# Designing a minibinder against CtsR

The target is the transcriptional regulator CtsR from Bacillota.

Target sequence: MTSKNTSDSIEEYIKKILAQSGFAEIKRSVLADNFSVVPSQINYVIKTRFTESRGYAVESKRGGGGYIRIAKIRFSDQHQMLNDLEATIGEQISEQVFTDIIQLLFDEKIISEREGNIILASSGDDVLGEESSRIRARMLRKILQRLDRKGYHL

Starting binder: MNEDYKNMEKVIEETERELKEAIASGDSEEIQEKIKELKERLFRLYSIYLIALSYHEKGIYKLR

Backbone model:
């Protein structure tokens, strides 16, 4: 065996895919077969080499054929990211999805922790009432538009 | 399937469809610029979707 182990080879393969497109969706069994390893070794490589602290987001769906989805987190243009995010907002948004999006804005350092916590405290069902999902969608759209303004402090 | 995320999934699917149509429509400079733009947008949409879904499924938040 060489100085490089199979885990390094798997990591390099996945990184090549991510370098081309920023996203990989790969069946766990296909990876295991390609590298002649058991699926648990694939899980180990993903868990240890593709961590959030290294700038990766990983999702693994169970029962759906064993796919692994990996994205390299890169938002090189805040304006484009905010526009694309705004495009995903429908007429209604649940409290949970709203929270997920505010967390994203915080993790990407677009908003501060205090700003994020204040927004979340004022946007729950218990605050907004009967029309909460509709109001929350309008709130988020306005927040994103304000964050996208050039020259405005964050 | 998470019902809350169906709108994001729909936007991603629409963008994928637009990309496939652009690739099939020819090789003009205008079409190549649209393909590049759609690929970049798709990358950003996937990133938003996967990161947000990770918070949703793991239930781990720094914010309160």
């Amino acid at each position: 065996m060489t100085s490089k182990n199979t885990s390094d080879s798997i990591e390099e393969y996945i990184k090549k895919i991510l370098a081309q497109s920023g996203f990989a969706e790969i069946k766990r069994s296909v990876l295991a077969d390609n590298f002649s390893v058991v699926p648990s070794q694939i899980n180990y490589v993903i868990k240890t080499r593709f961590t959030e602290s290294r700038g990766y987001a990983v999702e693994s769906k169970r029962g759906g054929g064993g796919y692994i989805r990996i994205a390299k987190i890169r938002f090189s243009d805040q304006h484009q990211m905010l526009n694309d995010l705004e495009a995903t907002i429908g007429e209604q948004i649940s409290e949970q999805v709203f929270t997920d999006i505010i967390q994203l804005l915080f993790d990407e350092k677009i908003i501060s922790e205090r700003e994020g916590n204040i927004i979340l405290a004022s946007s729950g069902d218990d605050v907004l009432g009967e029309e909460s999902s509709r109001i929350r969608a309008r709130m988020l759209r306005k927040i994103l538009q304000r964050l996208d303004r050039k020259g405005y402090h964050l | 399937m998470n019902e809350d995320y169906k709108n994001m999934e729909k936007v991603i699917e629409e963008t994928e469809r637009e990309l496939k149509e652009a690739i099939a429509s020819g090789d003009s400079e205008e079409i190549q610029e649209k393909i590049k733009e759609l690929k970049e947008r798709l990358f950003r949409l996937y990133s938003i979707y996967l990161i947000a879904l990770s918070y949703h499924e793991k239930g781990i938040y720094k914010l309160r």

Every structure and outcome here is a computer prediction, untested at the bench.

1. Binder Ile48, in the second helix, rests against the target's Phe75, Asp84, Leu85 and Leu104. What would Ile48Val do to binding? It is predicted to weaken it. Valine keeps Phe75 and Leu104 but loses Asp84 and Leu85, so it may fit this mostly nonpolar patch less well. The starting binder remains the working design.

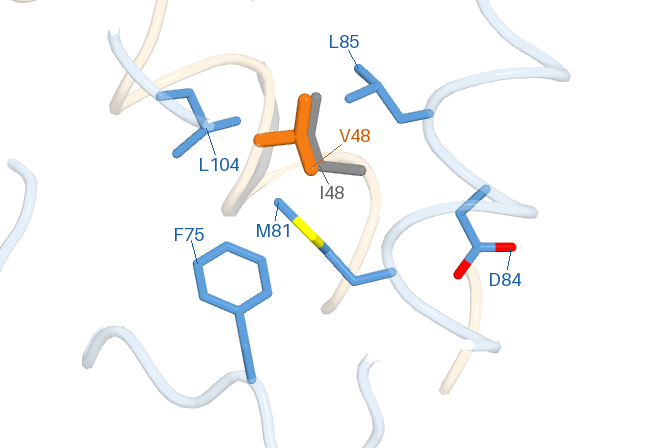
Ile48Val beside target Phe75, Leu85 and Leu104, with the old side chain gray, the new one orange and target residues blue. Each close-up shows one of several predicted models, with close polar atoms joined by dashes; the text follows the consensus of the predictions, so the two can differ.

2. Val11, in the binder's first helix, grazes target Ala87 and Thr88. Does Val11Met enhance affinity, reduce it or leave it alone? The prediction is a reduction. Methionine only brushes Ala87, while binder Arg44 and Leu45 stop packing against target Asp84. The longer side chain may disturb how the helices sit, and it is dropped.

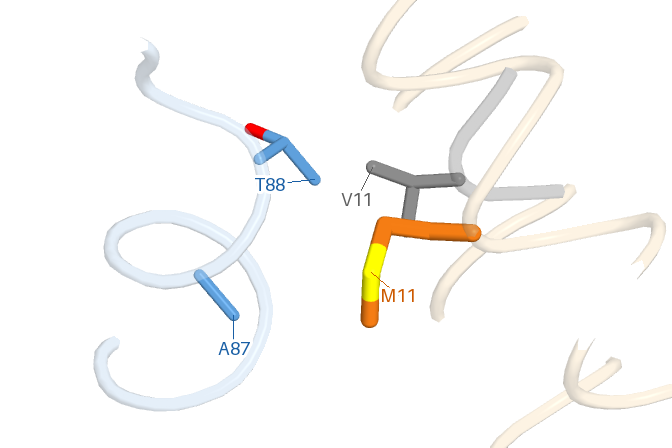
Val11Met with target Ala87 and Thr88.

3. Binder Leu50, in the second helix, lies on target Phe23 and Arg69. How would a version with Leu50Phe compare? Its predicted affinity is roughly unchanged. The ring adds target Ala57, Glu59 and Ala71, but the broader contact brings no evident gain, so leucine stays.

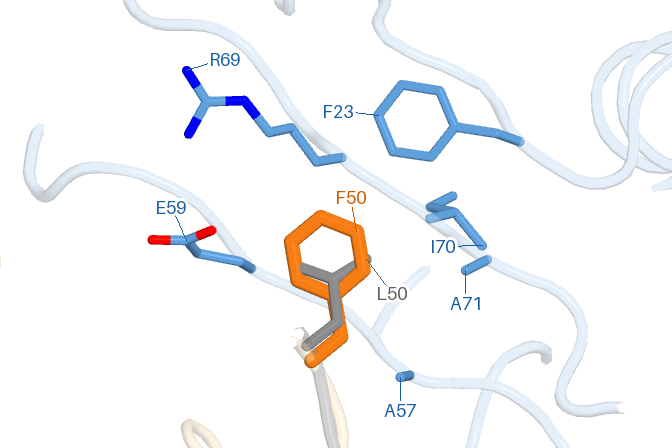
Leu50Phe among target Phe23, Ala57, Glu59, Arg69 and Ala71.

4. Late in the binder's second helix, Tyr55 lies against target Asp100, Gln103 and Leu104 and hydrogen-bonds to Asp107, while binder Glu57 sits near the like-charged target Glu59. In the binder's tail, Tyr61 contacts target Gln96, Thr99, Asp100 and Gln103. Could Tyr55Glu, Glu57Lys and Tyr61Lys together boost binding? No, predicted binding falls sharply, and no reliable complex emerges. Losing the tyrosines may outweigh any relief of charge repulsion, though the effects cannot be separated. None is kept.

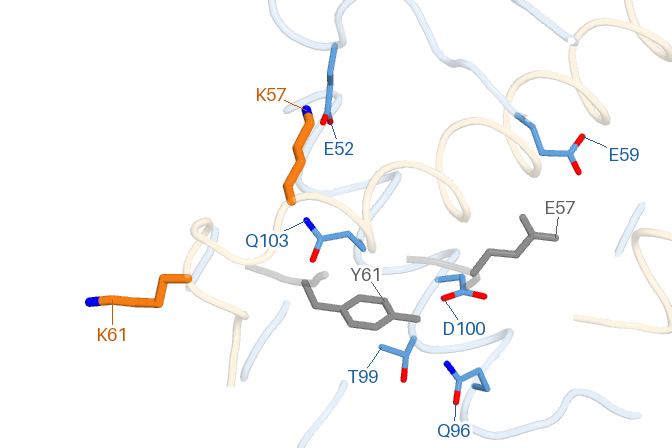
Tyr61Lys and Glu57Lys, laid onto the earlier pose, near target Glu59, Gln96, Asp100 and Gln103.

5. Along the binder's second helix, Arg41 forms a salt bridge with target Asp84, Ile51 nestles against Ile73, Phe75 and Leu104, and His56 touches Gln96 and hydrogen-bonds to Asp100. What happens with Arg41Met, Ile51Asn and His56Glu? Binding is expected to weaken greatly, and the binder's placement becomes uncertain. The set removes a salt bridge, makes a greasy contact polar and puts an acid beside an acid. Any of these could be responsible, and all are dropped.

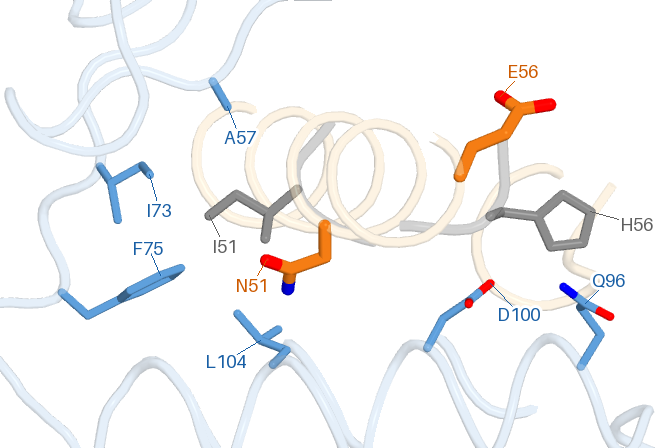
Ile51Asn and His56Glu, laid onto the earlier pose, near target Ile73, Phe75, Asp100 and Leu104.

6. Binder Ala52, in the second helix, only just reaches target Asp100. Is Ala52Leu helpful, harmful or neutral? It is predicted to enhance affinity. Leucine presses against target Asp100, Ile101 and Leu104, probably filling nonpolar space that alanine leaves empty. Although some contacts elsewhere slip away, it joins the working design.

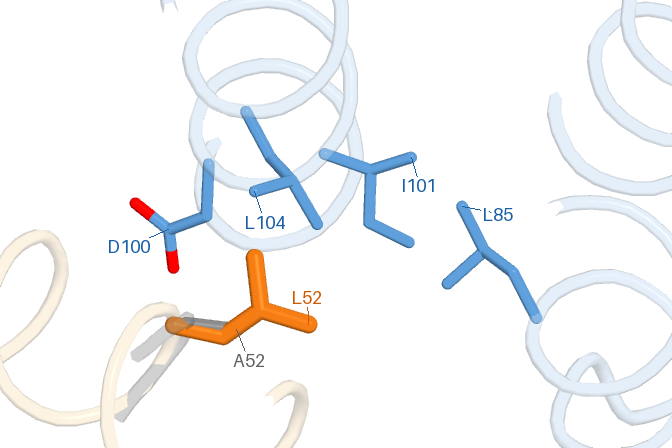
Ala52Leu with target Leu85, Asp100, Ile101 and Leu104.

7. Binder Leu52 now sits against target Asp100, Ile101 and Leu104. How would Leu52Asp compare? Predicted affinity is far lower, with no dependable bound arrangement. A carboxylate would likely be poorly hydrated among these nonpolar side chains and repelled by Asp100. Leucine stays.

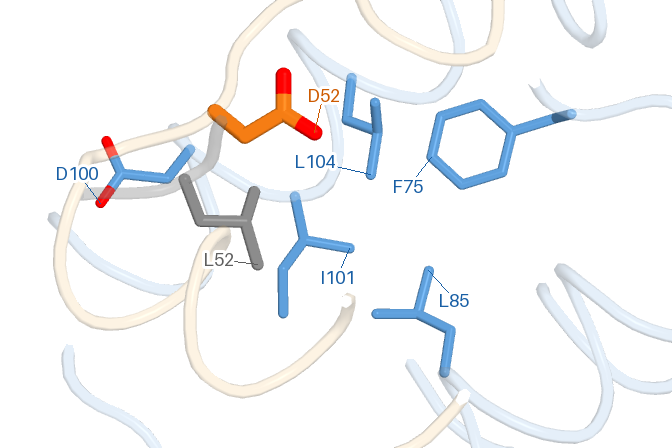
Leu52Asp, laid onto the earlier pose, near target Asp100, Ile101 and Leu104.

8. Binder Arg41 pairs its charge with target Asp84. Could Arg41Asn strengthen binding? No, the prediction is much weaker binding and no settled position on the target. Asparagine is short and neutral, so it presumably cannot stand in for the salt bridge. Arginine is retained.

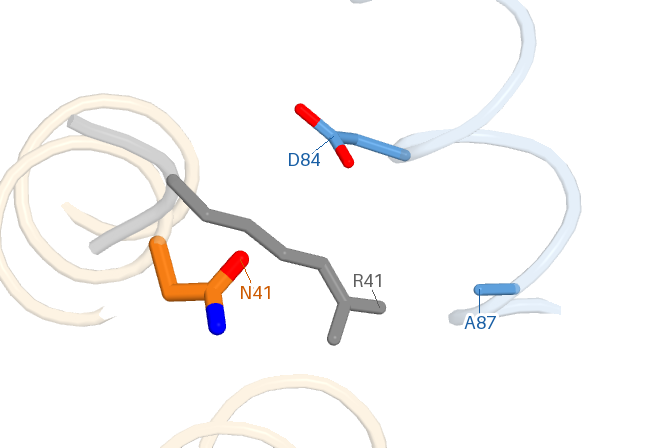
Arg41Asn, laid onto the earlier pose, near target Asp84 and Ala87.

9. Met8, in the binder's first helix, leans on target Thr88. What would Met8Phe do? Binding is expected to improve. Phenylalanine touches the same threonine, and binder Ile48 gains contact with target Met81. A rigid nonpolar ring may seat the helices better, though the contacts say little about why. Phe8 enters the working design.

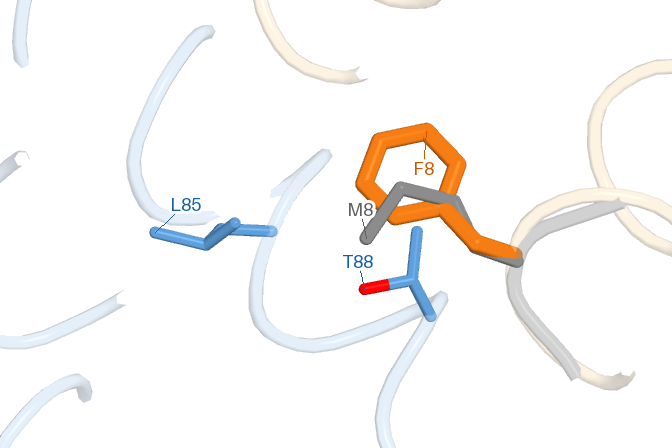
Met8Phe beside target Leu85 and Thr88.

10. With binder Phe8 resting on target Thr88, does Phe8Arg raise, lower or preserve affinity? It lowers predicted affinity steeply, and the complex can no longer be modelled with confidence. The target's nearby Leu85, Val97 and Ile101 probably make poor surroundings for a charge. Phenylalanine stays.

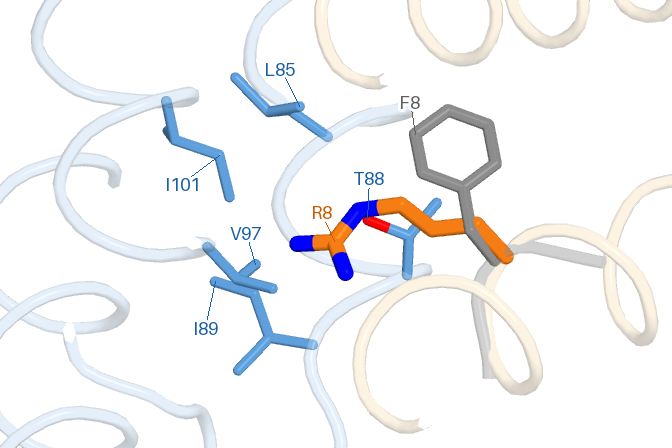
Phe8Arg, laid onto the earlier pose, near target Leu85, Thr88, Val97 and Ile101.

11. Binder Asn7, in the first helix, touches target Gly90. In the binder's tail, Leu63 lies among target Ile102, Gln103, Phe106, Glu113, Gly116 and Leu120, and the Arg64 backbone hydrogen-bonds to Asn117. How would a version with Asn7Trp, Leu63Thr and Arg64Leu compare? Its predicted affinity is much lower. Trp7 reaches target Thr88 and Val97, and Leu64 takes over the pocket that Thr63 now hardly touches. That shift may strain the tail, since binder Tyr61 loses target Asp100 and binder Lys62 loses Phe106. No single replacement can be blamed, and none is kept.

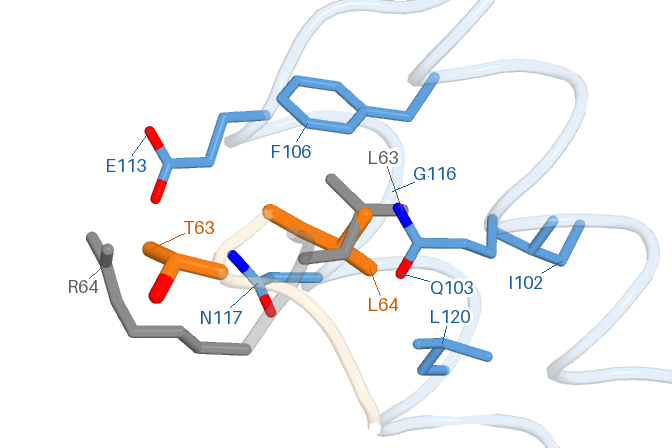
Leu63Thr and Arg64Leu near target Ile102, Phe106 and Leu120, with the old binder laid onto the new pose.

12. Binder Tyr46, in the second helix, has no consistent target contact in the working design. Could Tyr46Trp boost binding? No, predicted binding stays about level. Tryptophan finds no lasting partner either, which probably explains the indifference. Tyrosine is retained.

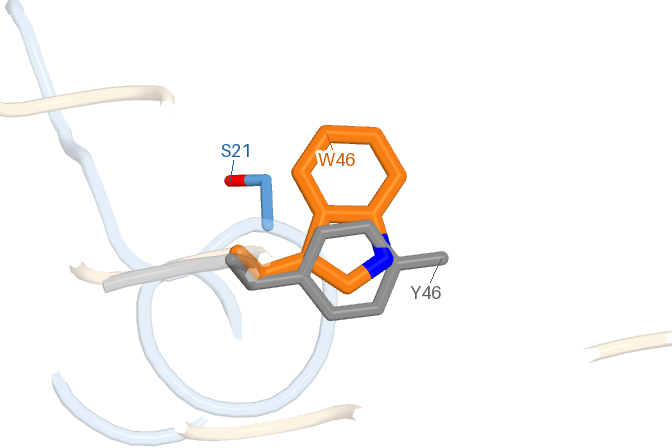
Tyr46Trp near target Ser21, with the old binder laid onto the new pose.

13. Binder Ile48 now contacts target Met81 and Leu85. What would Ile48Asn do? Little change in binding is predicted. Asparagine merely skims Met81, Leu85 and Leu104, while binder Phe8 gains target Ile101. This tolerance is surprising after valine's result. The Leu52 and Phe8 added since then may compensate, but the contacts do not settle it. Isoleucine stays.

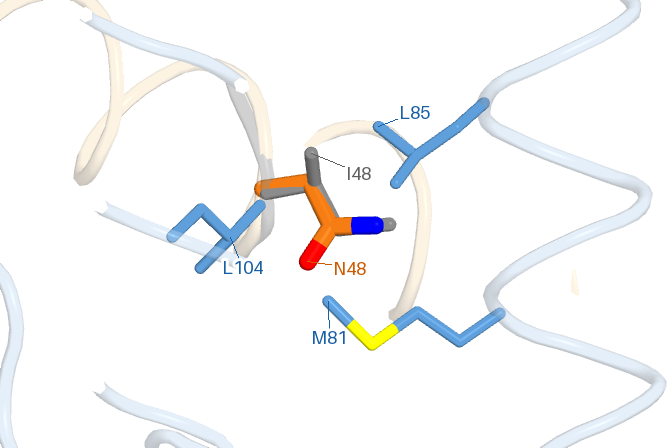
Ile48Asn with target Met81, Leu85 and Leu104, the old binder laid onto the new pose.

14. Binder Tyr55 covers target Asp100, Gln103 and Leu104 and hydrogen-bonds to Asp107. Is Tyr55Asn favorable, unfavorable or neutral? It is predicted to reduce affinity greatly. Asparagine makes only glancing contact with Gln103 and Asp107, and binder His56 loses its backbone hydrogen bond to target Gln96. The site seems to need tyrosine's broad ring and far-reaching hydroxyl, so tyrosine stays.

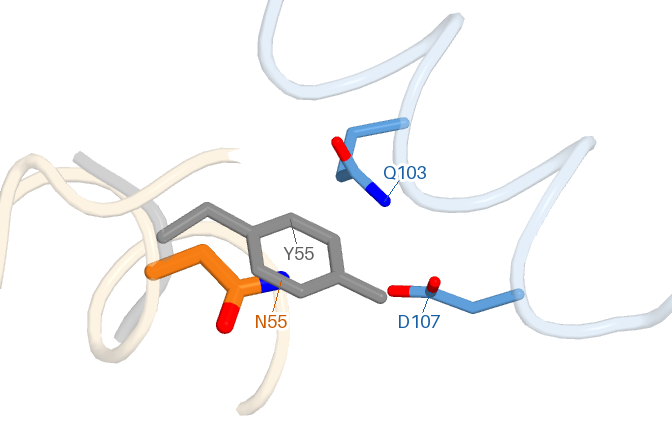
Tyr55Asn with target Gln103 and Asp107, the old binder laid onto the new pose.

15. Binder Val11 now sits against target Thr88. How would Val11Leu compare? Predicted affinity is lower. Leucine trades Thr88 for Ala87, and binder Asn7 loses target Gly90, although binder Glu57 gains a salt bridge to target Lys61. As with methionine, a larger side chain seems to fit less well. Valine remains.

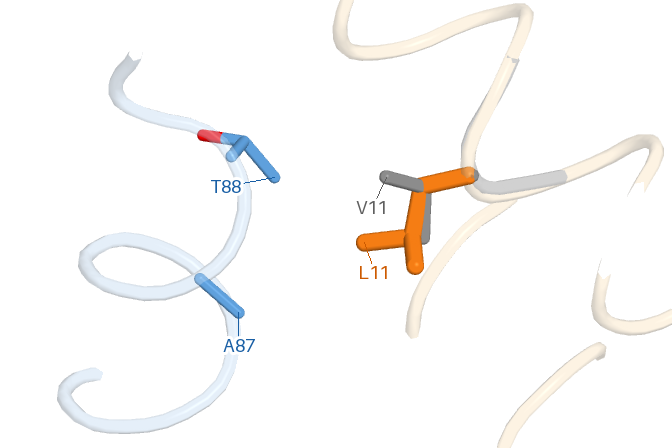
Val11Leu with target Ala87 and Thr88, the old binder laid onto the new pose.

16. Binder Phe8 touches target Thr88, binder Leu52 meets Asp100, Ile101 and Leu104, and binder Tyr61 lies along Thr99, Asp100 and Gln103. Could Phe8Tyr, Leu52Val and Tyr61Asn improve binding? No, they are predicted to weaken it severely. Tyr8 keeps Thr88, but Val52 misses Ile101, and Asn61 loses the hydrogen bond to Asp100 while only brushing Thr99 and Gln103. The smaller side chains are plausible causes, though neither is tested alone. The set is dropped.

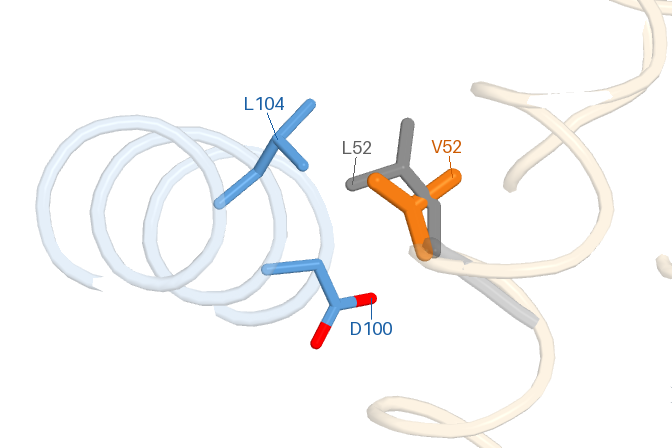
Leu52Val with target Asp100 and Leu104, the old binder laid onto the new pose.

17. Glu3, in the binder's opening loop, and Tyr46 make no regular target contact, while binder Ile48 touches target Met81 and Leu85. What happens with Glu3Pro, Tyr46Trp and Ile48Met? Predicted binding improves. Pro3 stays clear of the target, Trp46 settles on Phe23, and Met48 adds Phe75, Asp84 and Leu104 to isoleucine's partners. Flexible methionine may fill this patch better, but the gain belongs to the combination, and Tyr46Trp alone was neutral. All three enter the working design.

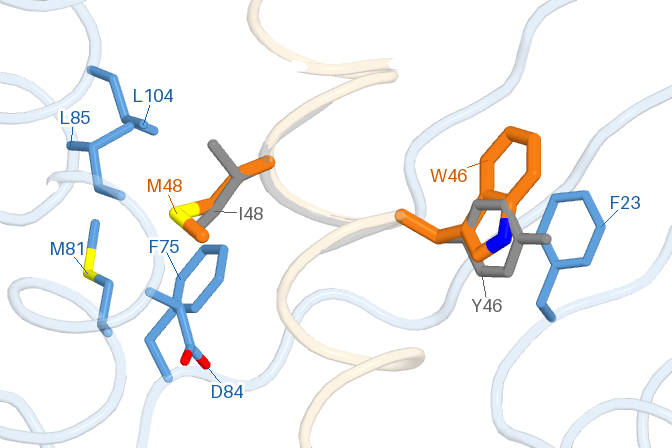
Ile48Met and Tyr46Trp with target Phe23, Phe75, Met81, Leu85 and Leu104, the old binder laid onto the new pose.

18. Binder Arg41 still forms its salt bridge with target Asp84, and also lies against it. In this new setting, is Arg41Asn beneficial, detrimental or neutral? It reduces predicted affinity, though less drastically than before. Asparagine loses touch with the target, and binder Phe43, Arg44 and Ser47 lose links to target Lys72, Gln80 and Phe75, respectively. The salt bridge likely steadies this stretch of helix, and arginine stays.

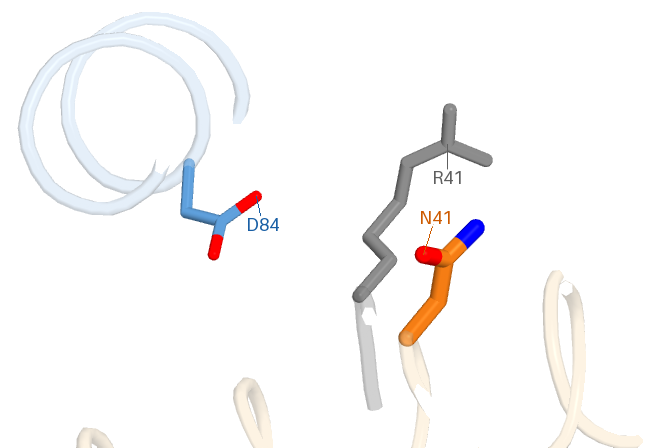
Arg41Asn beside target Asp84.

The best design is the one from step 17, carrying Glu3Pro, Met8Phe, Tyr46Trp, Ile48Met and Ala52Leu. It is predicted to bind far better than the starting binder, with a confidently modelled interface.

Final binder: MNPDYKNFEKVIEETERELKEAIASGDSEEIQEKIKELKERLFRLWSMYLILLSYHEKGIYKLR

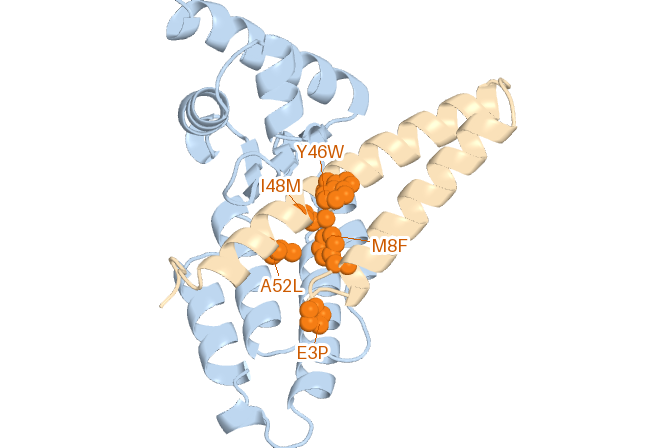
The final complex, with the target pale blue, the binder pale orange and side chains that differ from the start as orange spheres.

The predictions favor a helix that lays nonpolar side chains over the target's Phe75, Leu85, Ile101 and Leu104. Binder position 52 prefers leucine to alanine or aspartate. Position 48 is less clear-cut: methionine appears in the best design and valine costs predicted affinity, yet asparagine is tolerated in a later setting. On the binder's first helix, phenylalanine at 8 and compact valine at 11 suit target Thr88.

Around this core, the predictions favor binder Arg41 opposite target Asp84 and binder Tyr55 reaching target Asp107. The binder's Ile51, His56, Tyr61 and pocket-filling Leu63 also look worth keeping, although they are only replaced in groups. What they disfavor is arginine at binder position 8, an acid at 52, longer side chains at 11, and short neutral ones at 41 or 55. Larger rings at 46 or 50 bring no predicted gain on their own.